# Shaping a minibinder for scyllo-inositol 2-dehydrogenase

The target was a bacterial scyllo-inositol 2-dehydrogenase, an NAD(+)-dependent enzyme. The site combined arginine-rich helices, nonpolar patches and several loops, and the binder was a 94-residue miniprotein. Nothing was measured in the laboratory: all structures and effects on binding were computed.

Target sequence: MNRVRIAVIGAGAWGRNHVRTIGSLPEAALAGVCEVHPGRREEIARRYPGVLVTEDLDRVLSKADAAVVATPAATHALVAKRVIERGLPVLVEKPFALTVAEAESVAELAASRGVPVVVGHLLLYHPAIERLRAMVAQGELGEIYYLYSQRVNLGQVRPDENALWSFGPHDVSVAVHLLGHPPVRVTAHGMSYLQPGVEDVVFLTMEFESGVMAHVQMSWLDPHKERRLTVVGSKRMVVFDDMQPREKLKVYDKGVDRPPEYSSYGESLSIREGDIFIPRIPNVEPLTAELRHFVAVVQGKESPRTGVEGGIEVVSILAAASQSMAEGGRPVSLQLAGSRER

Starting binder: GKVLVKIKITSDSGKVNEFEAEVPEKKFDPEVKEYFFELNEIFDIYGYYLTKEEVKDFLEEFFELAGLDLKDLEKLLEGFENDQIDVNLWSKRL

The two are predicted to dock like this:
């Protein structure tokens, strides 16, 4: 069995998560770890004897078939380009880049070199989200009216990143994935209570050309830990609750029915309340699924499921949301390429 | 100066255990602090997906970097052998 040799660039906690997971995949091998901090290099070398650990990016890439970029977000575009210039497939952790221009420049280089790019939109590899996407795509919910989500906790705040950029890539990527196209307009409101200029809470509304609305609540200043998404369709409503260990999806046969137009005088809307169905969801770790897919992409067996287009879309939405917040909640219009060819 | 570190783990069966310790500020340097923030992001995305061994792997490196006793980590995780675990981390400058 030919194992795909993967370099991991950046060995913070997230990079170490990749190192551990690559080590458990029979179809992959750790080519080496690139890390600038000597203490982190010493720890990796101790835990993984015989693995190349160096600050020299070129050295680790020379031993690899592909690379993972798990460095700080500000460096994603620069480091990804270095990998692409070597002709190596690359997995770039979220966010794809901090600006739309950076994301587009990475995508352009990748296209010109014929190099596949996978963006680390981890929740799109969550089996419950895959099941929900299939239900939406198959029309099981009927016409989608709107969806809304909460990603909240009482957690450790960062001084250099707000709640929008910390949490937003997750729920924004899920919303776009479920609906199959990006929004055309966003509105966002956020407030900074703990650190000046760093929003602790953000309410984001996305409007889609289809007429669907999506709302995302993000906060690290909340009394509960919630990872919840509700999708409201004309036939059914679905709740995804990632804080439920076993009952991740609940499918509600609920709605409001109109009488037929030829109905007699005095008829009105009626409420339908049917069964609740709880489908069985496989217990598959999303990062394992993501890295298995990445290996298949390197082997030419699959096309990127979370490619550059989705990466640009999420960065564009977050940038527009940031602009909206800075302008007092003013709506910001988006024109995203390829939105209807999902 | 010192930093108070708190860790709360909750199992899918409802079992809860907690740990706290004071860490010298010099041990909670910018690089250890960045690692702690990244752990928060990982635990934030993984609602009840992690086994005891996976949680141990993540926290063991933080305990070593922060100079915390690994025996306290073993005690924190005792009894969670068959659980899926949710982790919450906090720190506060004292």
């Amino acid at each position: 069995m030919n194992r795909v040799r993967i370099a991991v660039i950046g060995a913070g906690a997230w990079g170490r998560n990749h190192v551990r997971t690559i080590g458990s995949l029979p179809e992959a091998a750790l080519a080496g770890v690139c890390e600038v901090h000597p203490g982190r290099r010493e720890e990796i070398a101790r835990r993984y004897p015989g693995v190349l650990v160096t600050e020299d990016l070129d050295r680790v890439l020379s031993k690899a078939d592909a690379a993972v970029v798990a460095t700080p977000a500000a460096t994603h575009a620069l480091v990804a380009k270095r990998v692409i210039e070597r002709g190596l497939p690359v997995l770039v952790e979220k966010p794809f880049a901090l600006t739309v221009a950076e994301a587009e420049s990475v995508a352009e280089l990748a296209a010109s070199r014929g190099v596949p790019v996978v963006v680390g939109h981890l929740l799109l590899y969550h089996p419950a989200i895959e099941r929900l996407r299939a239900m939406v795509a198959q029309g099981e919910l009927g016409e989608i009216y709107y969806l809304y989500s909460q990603r909240v906790n009482l957690g450790q705040v960062r001084p250099d990143e707000n709640a929008l950029w910390s949490f937003g890539p997750h729920d924004v990527s899920v919303a776009v994935h479920l609906l199959g196209h990006p929004p055309v307009r966003v509105t966002a409101h956020g407030m900074s209570y703990l650190q000046p200029g760093v929003e602790d809470v953000v309410f984001l509304t996305m409007e889609f050309e289809s007429g669907v609305m999506a709302h995302v609540q993000m906060s690290w200043l909340d009394p509960h830990k919630e990872r919840r998404l509700t999708v409201v369709g004309s036939k059914r409503m679905v709740v995804f609750d990632d804080m439920q260990p076993r009952e991740k999806l609940k499918v509600y046969d609920k709605g409001v029915d109109r009488p037929p137009e030829y109905s007699s005088y005095g008829e009105s809307l009626s409420i339908r309340e049917g069964d609740i169905f709880i489908p069985r969801i496989p217990n598959v770790e999303p990062l394992t699924a993501e890295l298995r897919h990445f290996v298949a992409v390197v082997q030419g067996k699959e096309s990127p499921r979370t490619g550059v287009e989705g990466g640009i879309e999420v960065v564009s939405i977050l940038a527009a949301a940031s602009q909206s917040m800075a302008e007092g909640g003013r709506p910001v219009s988006l024109q995203l390429a390829g939105s209807r060819e999902r | 100066g010192k930093v108070l570190v708190k860790i709360k783990i909750t199992s899918d069966s409802g079992k809860v255990n907690e740990f706290e310790a004071e860490v010298p500020e010099k041990k909670f340097d910018p690089e250890v602090k960045e690692y702690f923030f990244e752990l928060n992001e990982i635990f934030d995305i993984y609602g009840y997906y992690l086994t005891k061994e996976e949680v141990k792997d993540f926290l063991e490196e933080f305990f070593e970097l922060a100079g915390l006793d690994l025996k306290d980590l073993e005690k924190l995780l005792e009894g969670f052998e068959n659980d899926q675990i949710d982790v919450n981390l906090w720190s506060k400058r004292l």

Each trial altered the best design so far and was compared with it; only improvements were carried forward. Residues belong to the binder unless identified as the target's.

## Helix 1 and its surroundings

Trial 1 made Ile45Val+Ser91Tyr. Ile45, in helix 1, lay against target Leu122, Leu123 and His170, while Ser91, in strand 3, hydrogen-bonded to target Gln156. Predicted binding afterward was about the same. Valine retained only target His170, and tyrosine rested on target Gln156, keeping the backbone hydrogen bond. A bond made through the backbone can survive a new side chain.

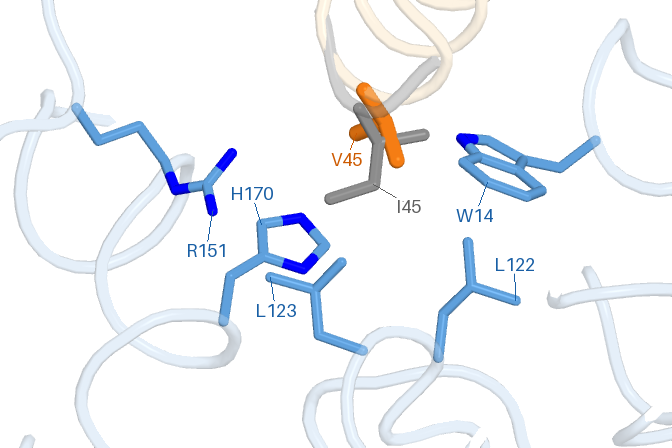
Ile45Val is shown with the old side chain gray, the new one orange, and target residues including Leu122, Leu123 and His170 blue. Here and below, any dashes link polar atoms that lie close in one sampled model; the text goes by what most predictions agree on, which may be fewer bonds.

Trial 2 made Phe58Tyr+Trp90Phe. Phe58, in helix 2, touched target Asn17, and Trp90, in strand 3, grazed target Leu154 and Gln156. With these changes, the binder was predicted to grip worse. Tyr58 hydrogen-bonded to target Asn17 and Arg20, but Phe90 had no lasting contact. Hydrogen bonds lost at Glu38 and Tyr46 may have outweighed the gains.

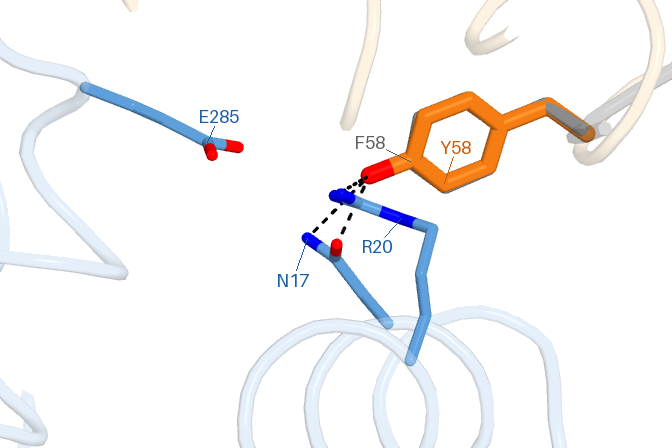
Phe58Tyr is shown with target Asn17, Arg20 and Glu285.

Trial 3 made Leu39Trp+Trp90Asn. Leu39, in helix 1, sat against target Ala13, while Trp90 only skimmed the surface. The variant was predicted to perform worse than the best design so far. Trp39 still met target Ala13 and Asn90 remained peripheral, but Tyr35 and Phe37 lost some packing. The bulky indole may have displaced its neighbors, though neither change was tested alone.

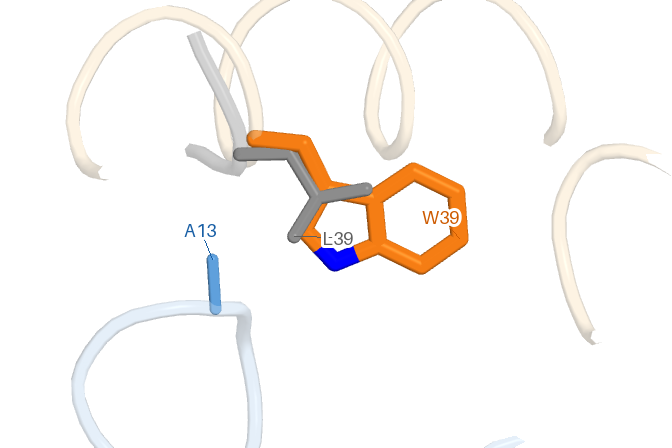
Leu39Trp is shown with target Ala13.

## The binder's loops and helix 2

Trial 4 made Asp12Ala+Tyr48Phe. Both loop residues touched target Pro245; Asp12 also formed a salt bridge with target Arg246, and Tyr48 reached target Met243. The model said the interface remained about as strong. Ala12 lost the bridge, but both positions kept their packing, suggesting that neither the charge nor the hydroxyl was essential.

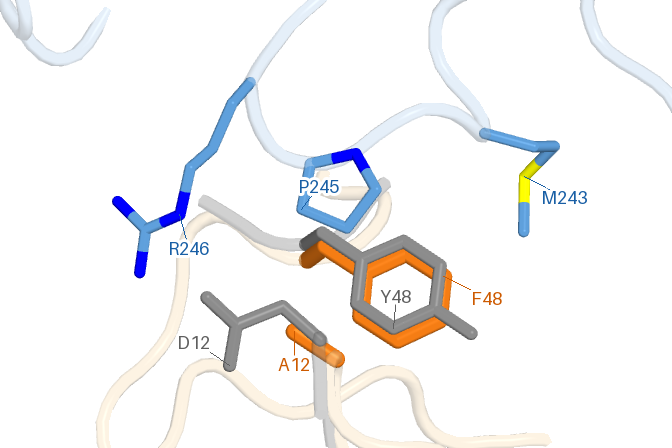
Asp12Ala+Tyr48Phe is shown with target Met243, Pro245 and Arg246.

Trial 5 made Glu61Asp+Leu65Glu in helix 2. Glu61 formed salt bridges with target Arg16 and Arg47, near target Glu43, while Leu65 had no stable partner. When the pair was introduced, predicted binding improved, and both changes were carried forward. The shorter Asp61 kept both bridges, and Glu65 added one to target Arg16. Extra negative charge plausibly suited this arginine cluster, but the trial could not separate the two contributions.

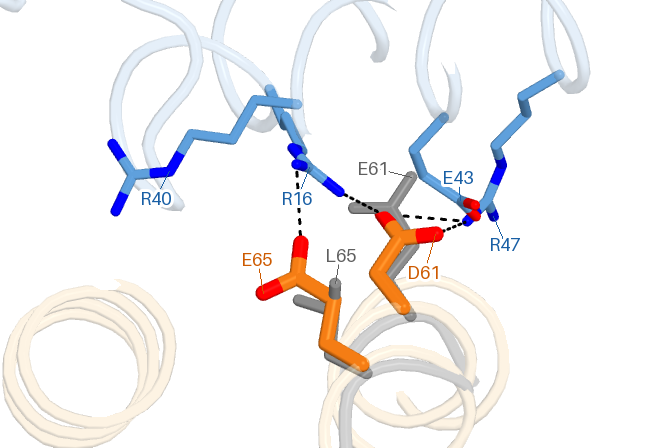
Glu61Asp+Leu65Glu is shown with target Arg16, Arg40, Glu43 and Arg47.

## Around the target's Asn17 and Gln156

Trial 6 made Asn40Gln+Phe58Asn. Asn40, in helix 1, leaned on target Gln156, and Phe58 on target Asn17. Computed binding afterward was essentially unchanged. Gln40 added a hydrogen bond to the backbone of target Gly155, and Asn58 formed one with target Asn17. These polar contacts may have offset lost aromatic packing.

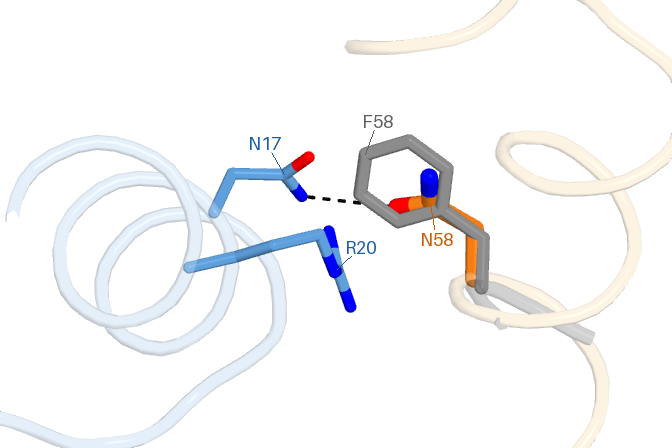
Phe58Asn is shown with target Asn17 and Arg20.

Trial 7 made Phe37Met+Leu39Ala in helix 1. Phe37 covered target Gln156, Arg158 and Pro159, and Leu39 met target Ala13. With this pair, the binder's modelled grip was poorer. Methionine kept the ring's partners, whereas alanine scarcely reached target Ala13. Either the lost leucine surface or methionine's greater flexibility could have been responsible.

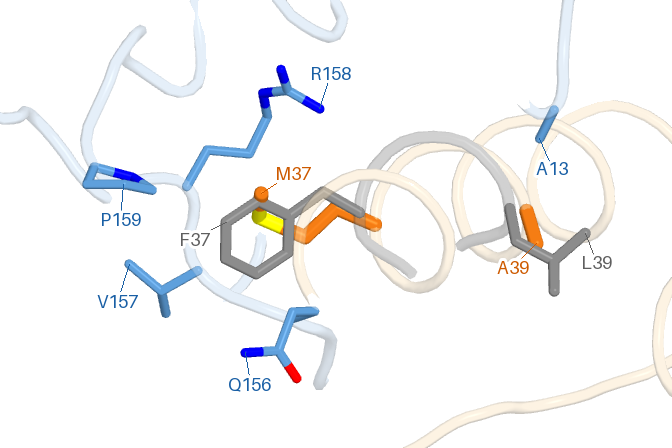
Phe37Met+Leu39Ala is shown with target Ala13, Gln156, Arg158 and Pro159.

## The end of helix 1 and strand 3

Trial 8 made Ile45Val alone, shortening the side chain facing target Leu122, Leu123 and His170. In the prediction, the variant performed on par with the best design so far. Here valine kept those partners and also touched target Trp14, so isoleucine's extra carbon seemed dispensable.

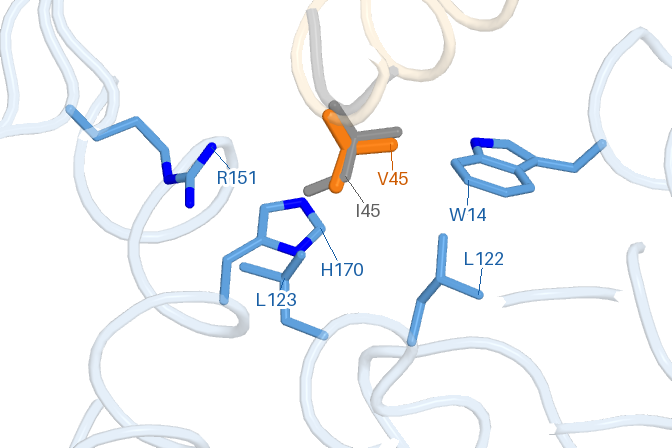
Ile45Val is shown with target Trp14, Leu122, Leu123 and His170.

Trial 9 made Val87Trp in strand 3, where valine brushed target Lys225. The model said this weakened the interface. Trp87 made a backbone hydrogen bond to that lysine, and Asp44 gained a salt bridge to it. These contacts did not explain the decline.

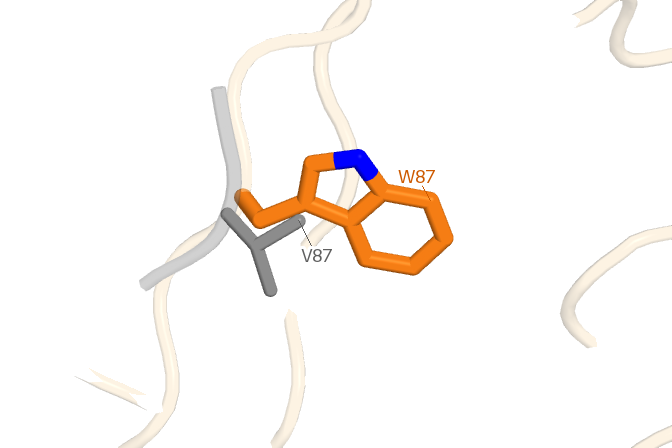
Val87Trp is shown, with no target residue near enough to draw.

## Around the target's Trp14

Trial 10 made Glu34Asp+Ile42Glu in helix 1. Glu34 paired with target Arg158, and Ile42 nestled against target Ala13, Trp14 and Asn17. When both changes were introduced, predicted binding declined sharply. Asp34 switched to target Arg40, Glu42 hydrogen-bonded to target Asn17, and Glu38 lost its hold on target Trp14. Placing a charge against a largely nonpolar patch was probably costly, although the switched bridge may also have mattered.

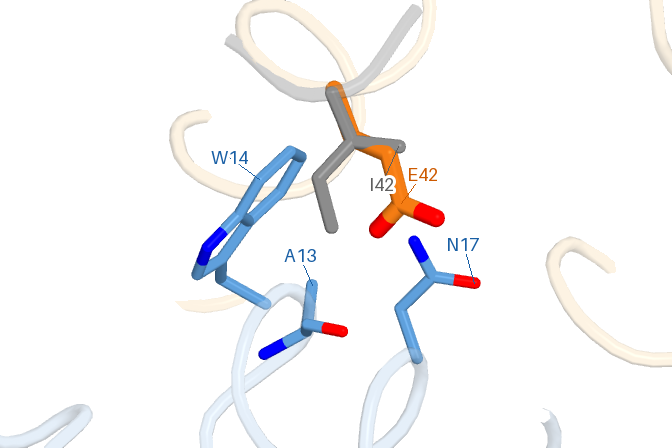
Ile42Glu is shown with target Ala13, Trp14 and Asn17.

Trial 11 made Asp12Asn+Glu38Ala. Asp12 paired with target Arg246, while Glu38, in helix 1, hydrogen-bonded to the backbone of target Ala13 and Trp14. Predicted binding afterward was much weaker. All those polar interactions disappeared. Since losing the Asp12 bridge had been tolerated in trial 4, Glu38Ala was the likelier cause: a carboxylate can accept hydrogen bonds from backbone amides at a helix's start, and a methyl group cannot.

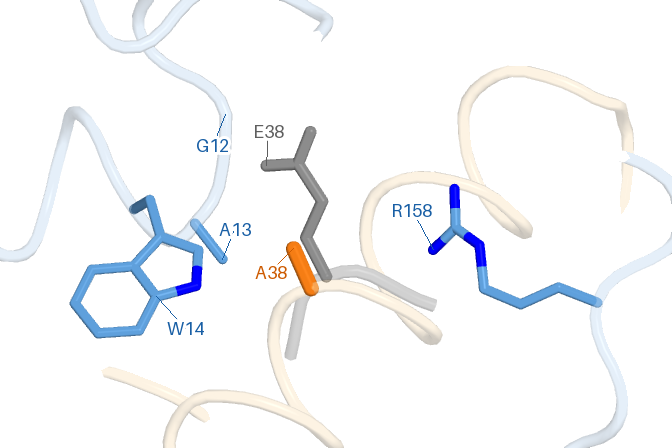
Glu38Ala is shown with target Gly12, Ala13, Trp14 and Arg158.

Trial 12 made Ile45Leu, again facing target Leu122, Leu123 and His170. With leucine, the binder was expected to grip about as well. The side chain traded target Leu122 for target Trp14, suggesting that this patch accepted several aliphatic shapes.

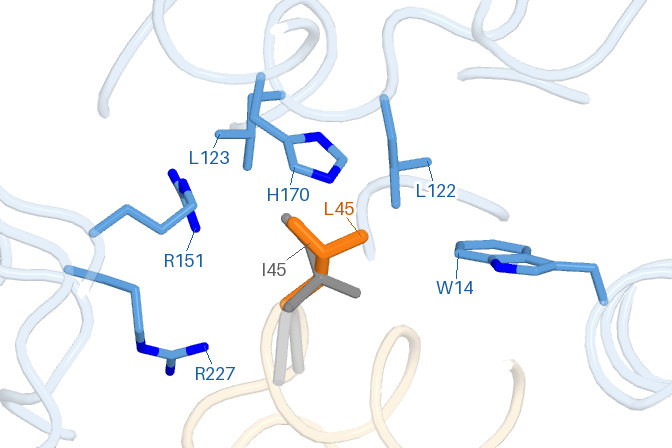
Ile45Leu is shown with target Trp14, Leu122, Leu123 and His170.

## Helix 2 and the loop before it

Trial 13 made Tyr49Arg+Glu65Gln. Tyr49 hydrogen-bonded to target His126 and Asp242 and lay against target Lys248 and Pro286; Glu65 paired with target Arg16. The variant's computed performance roughly matched the best design so far. Arg49 formed a salt bridge with target Asp242 but approached the positive target Lys248, while Gln65 lost its bridge. Gains and losses may have balanced.

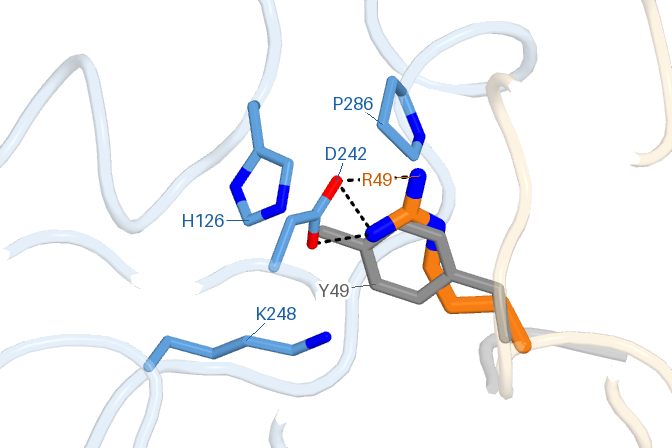
Tyr49Arg is shown with target His126, Asp242, Lys248 and Pro286.

Trial 14 made Glu54Leu in helix 2, where the glutamate sat near the similarly charged target Glu285. The model said this strengthened the interface, and the change was kept. Leu54 settled against target Arg20, although Glu65 lost its bridge to target Arg16. The benefit probably came from relieving repulsion and adding packing, since arginine offers a hydrocarbon stem as well as a charge.

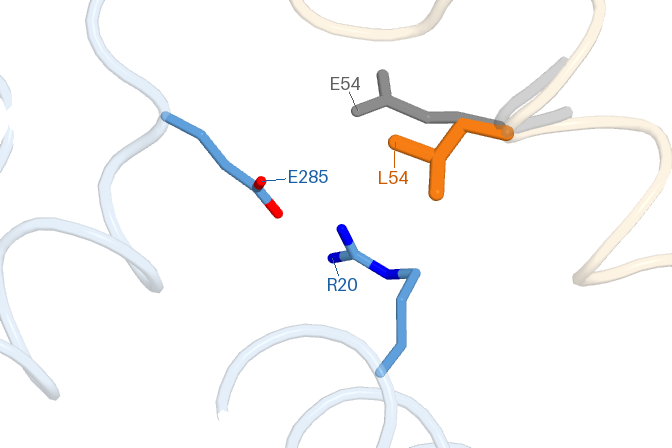
Glu54Leu is shown with target Arg20 and Glu285.

Trial 15 made Phe58Val+Asp61Ser. Phe58 touched target Asn17, and Asp61 now formed salt bridges with target Arg16, Arg46 and Arg47. When the pair was introduced, predicted binding fell steeply. Neither new residue held a contact, and the binder shifted on the target. Losing the bridges probably mattered, but so might losing target Asn17, which the tolerated Asn58 had still reached.

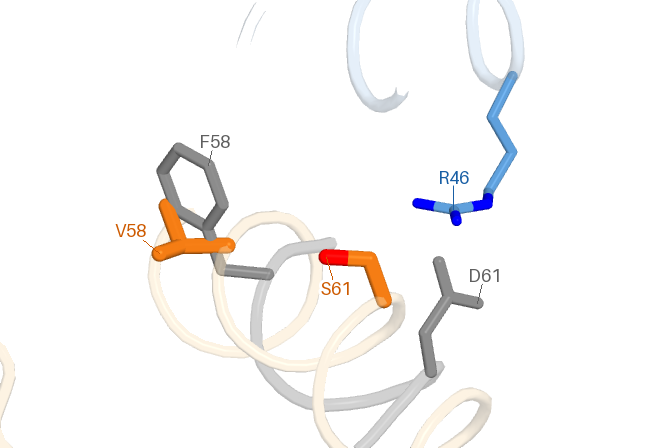
Phe58Val+Asp61Ser is shown with target Arg46, the old binder superimposed on the new pose.

## The whole interface

The best design overall carried Glu54Leu+Glu61Asp+Leu65Glu. It was predicted to bind far better than the starting design, and its interface was modelled with confidence.

Final binder: GKVLVKIKITSDSGKVNEFEAEVPEKKFDPEVKEYFFELNEIFDIYGYYLTKELVKDFLEDFFEEAGLDLKDLEKLLEGFENDQIDVNLWSKRL

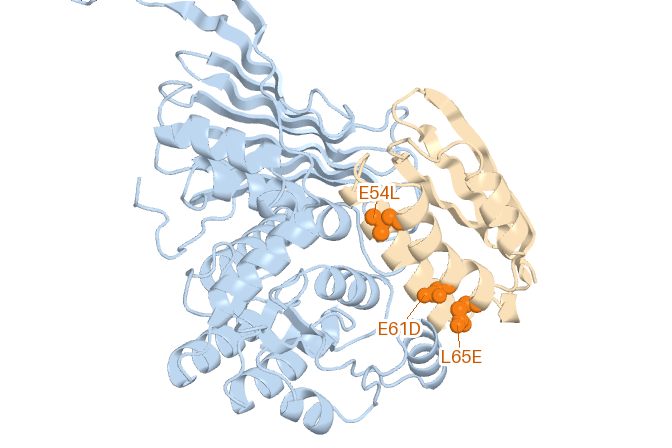
The final complex is shown with the target pale blue, the binder pale orange and the changed side chains as orange spheres.

The predictions favored an interface built on helix 1, with a carboxylate at position 38 facing the backbone of target Ala13 and Trp14, and a nonpolar residue at 42 beside it. Both lessons were inferred from paired changes. Position 45 accepted isoleucine, valine or leucine. On helix 2, the predictions favored leucine over glutamate at 54, an acid at 61 facing the target's arginines, and phenylalanine or asparagine at 58 reaching target Asn17. Salt bridges from positions 12 and 65 appeared optional.

The predictions argued against tryptophan at 87 and, less directly, against a charge at 42 or removal of the acids at 38 and 61. Every pair that replaced Leu39 or Trp90 also fared worse in the model, which favored leaving both in place.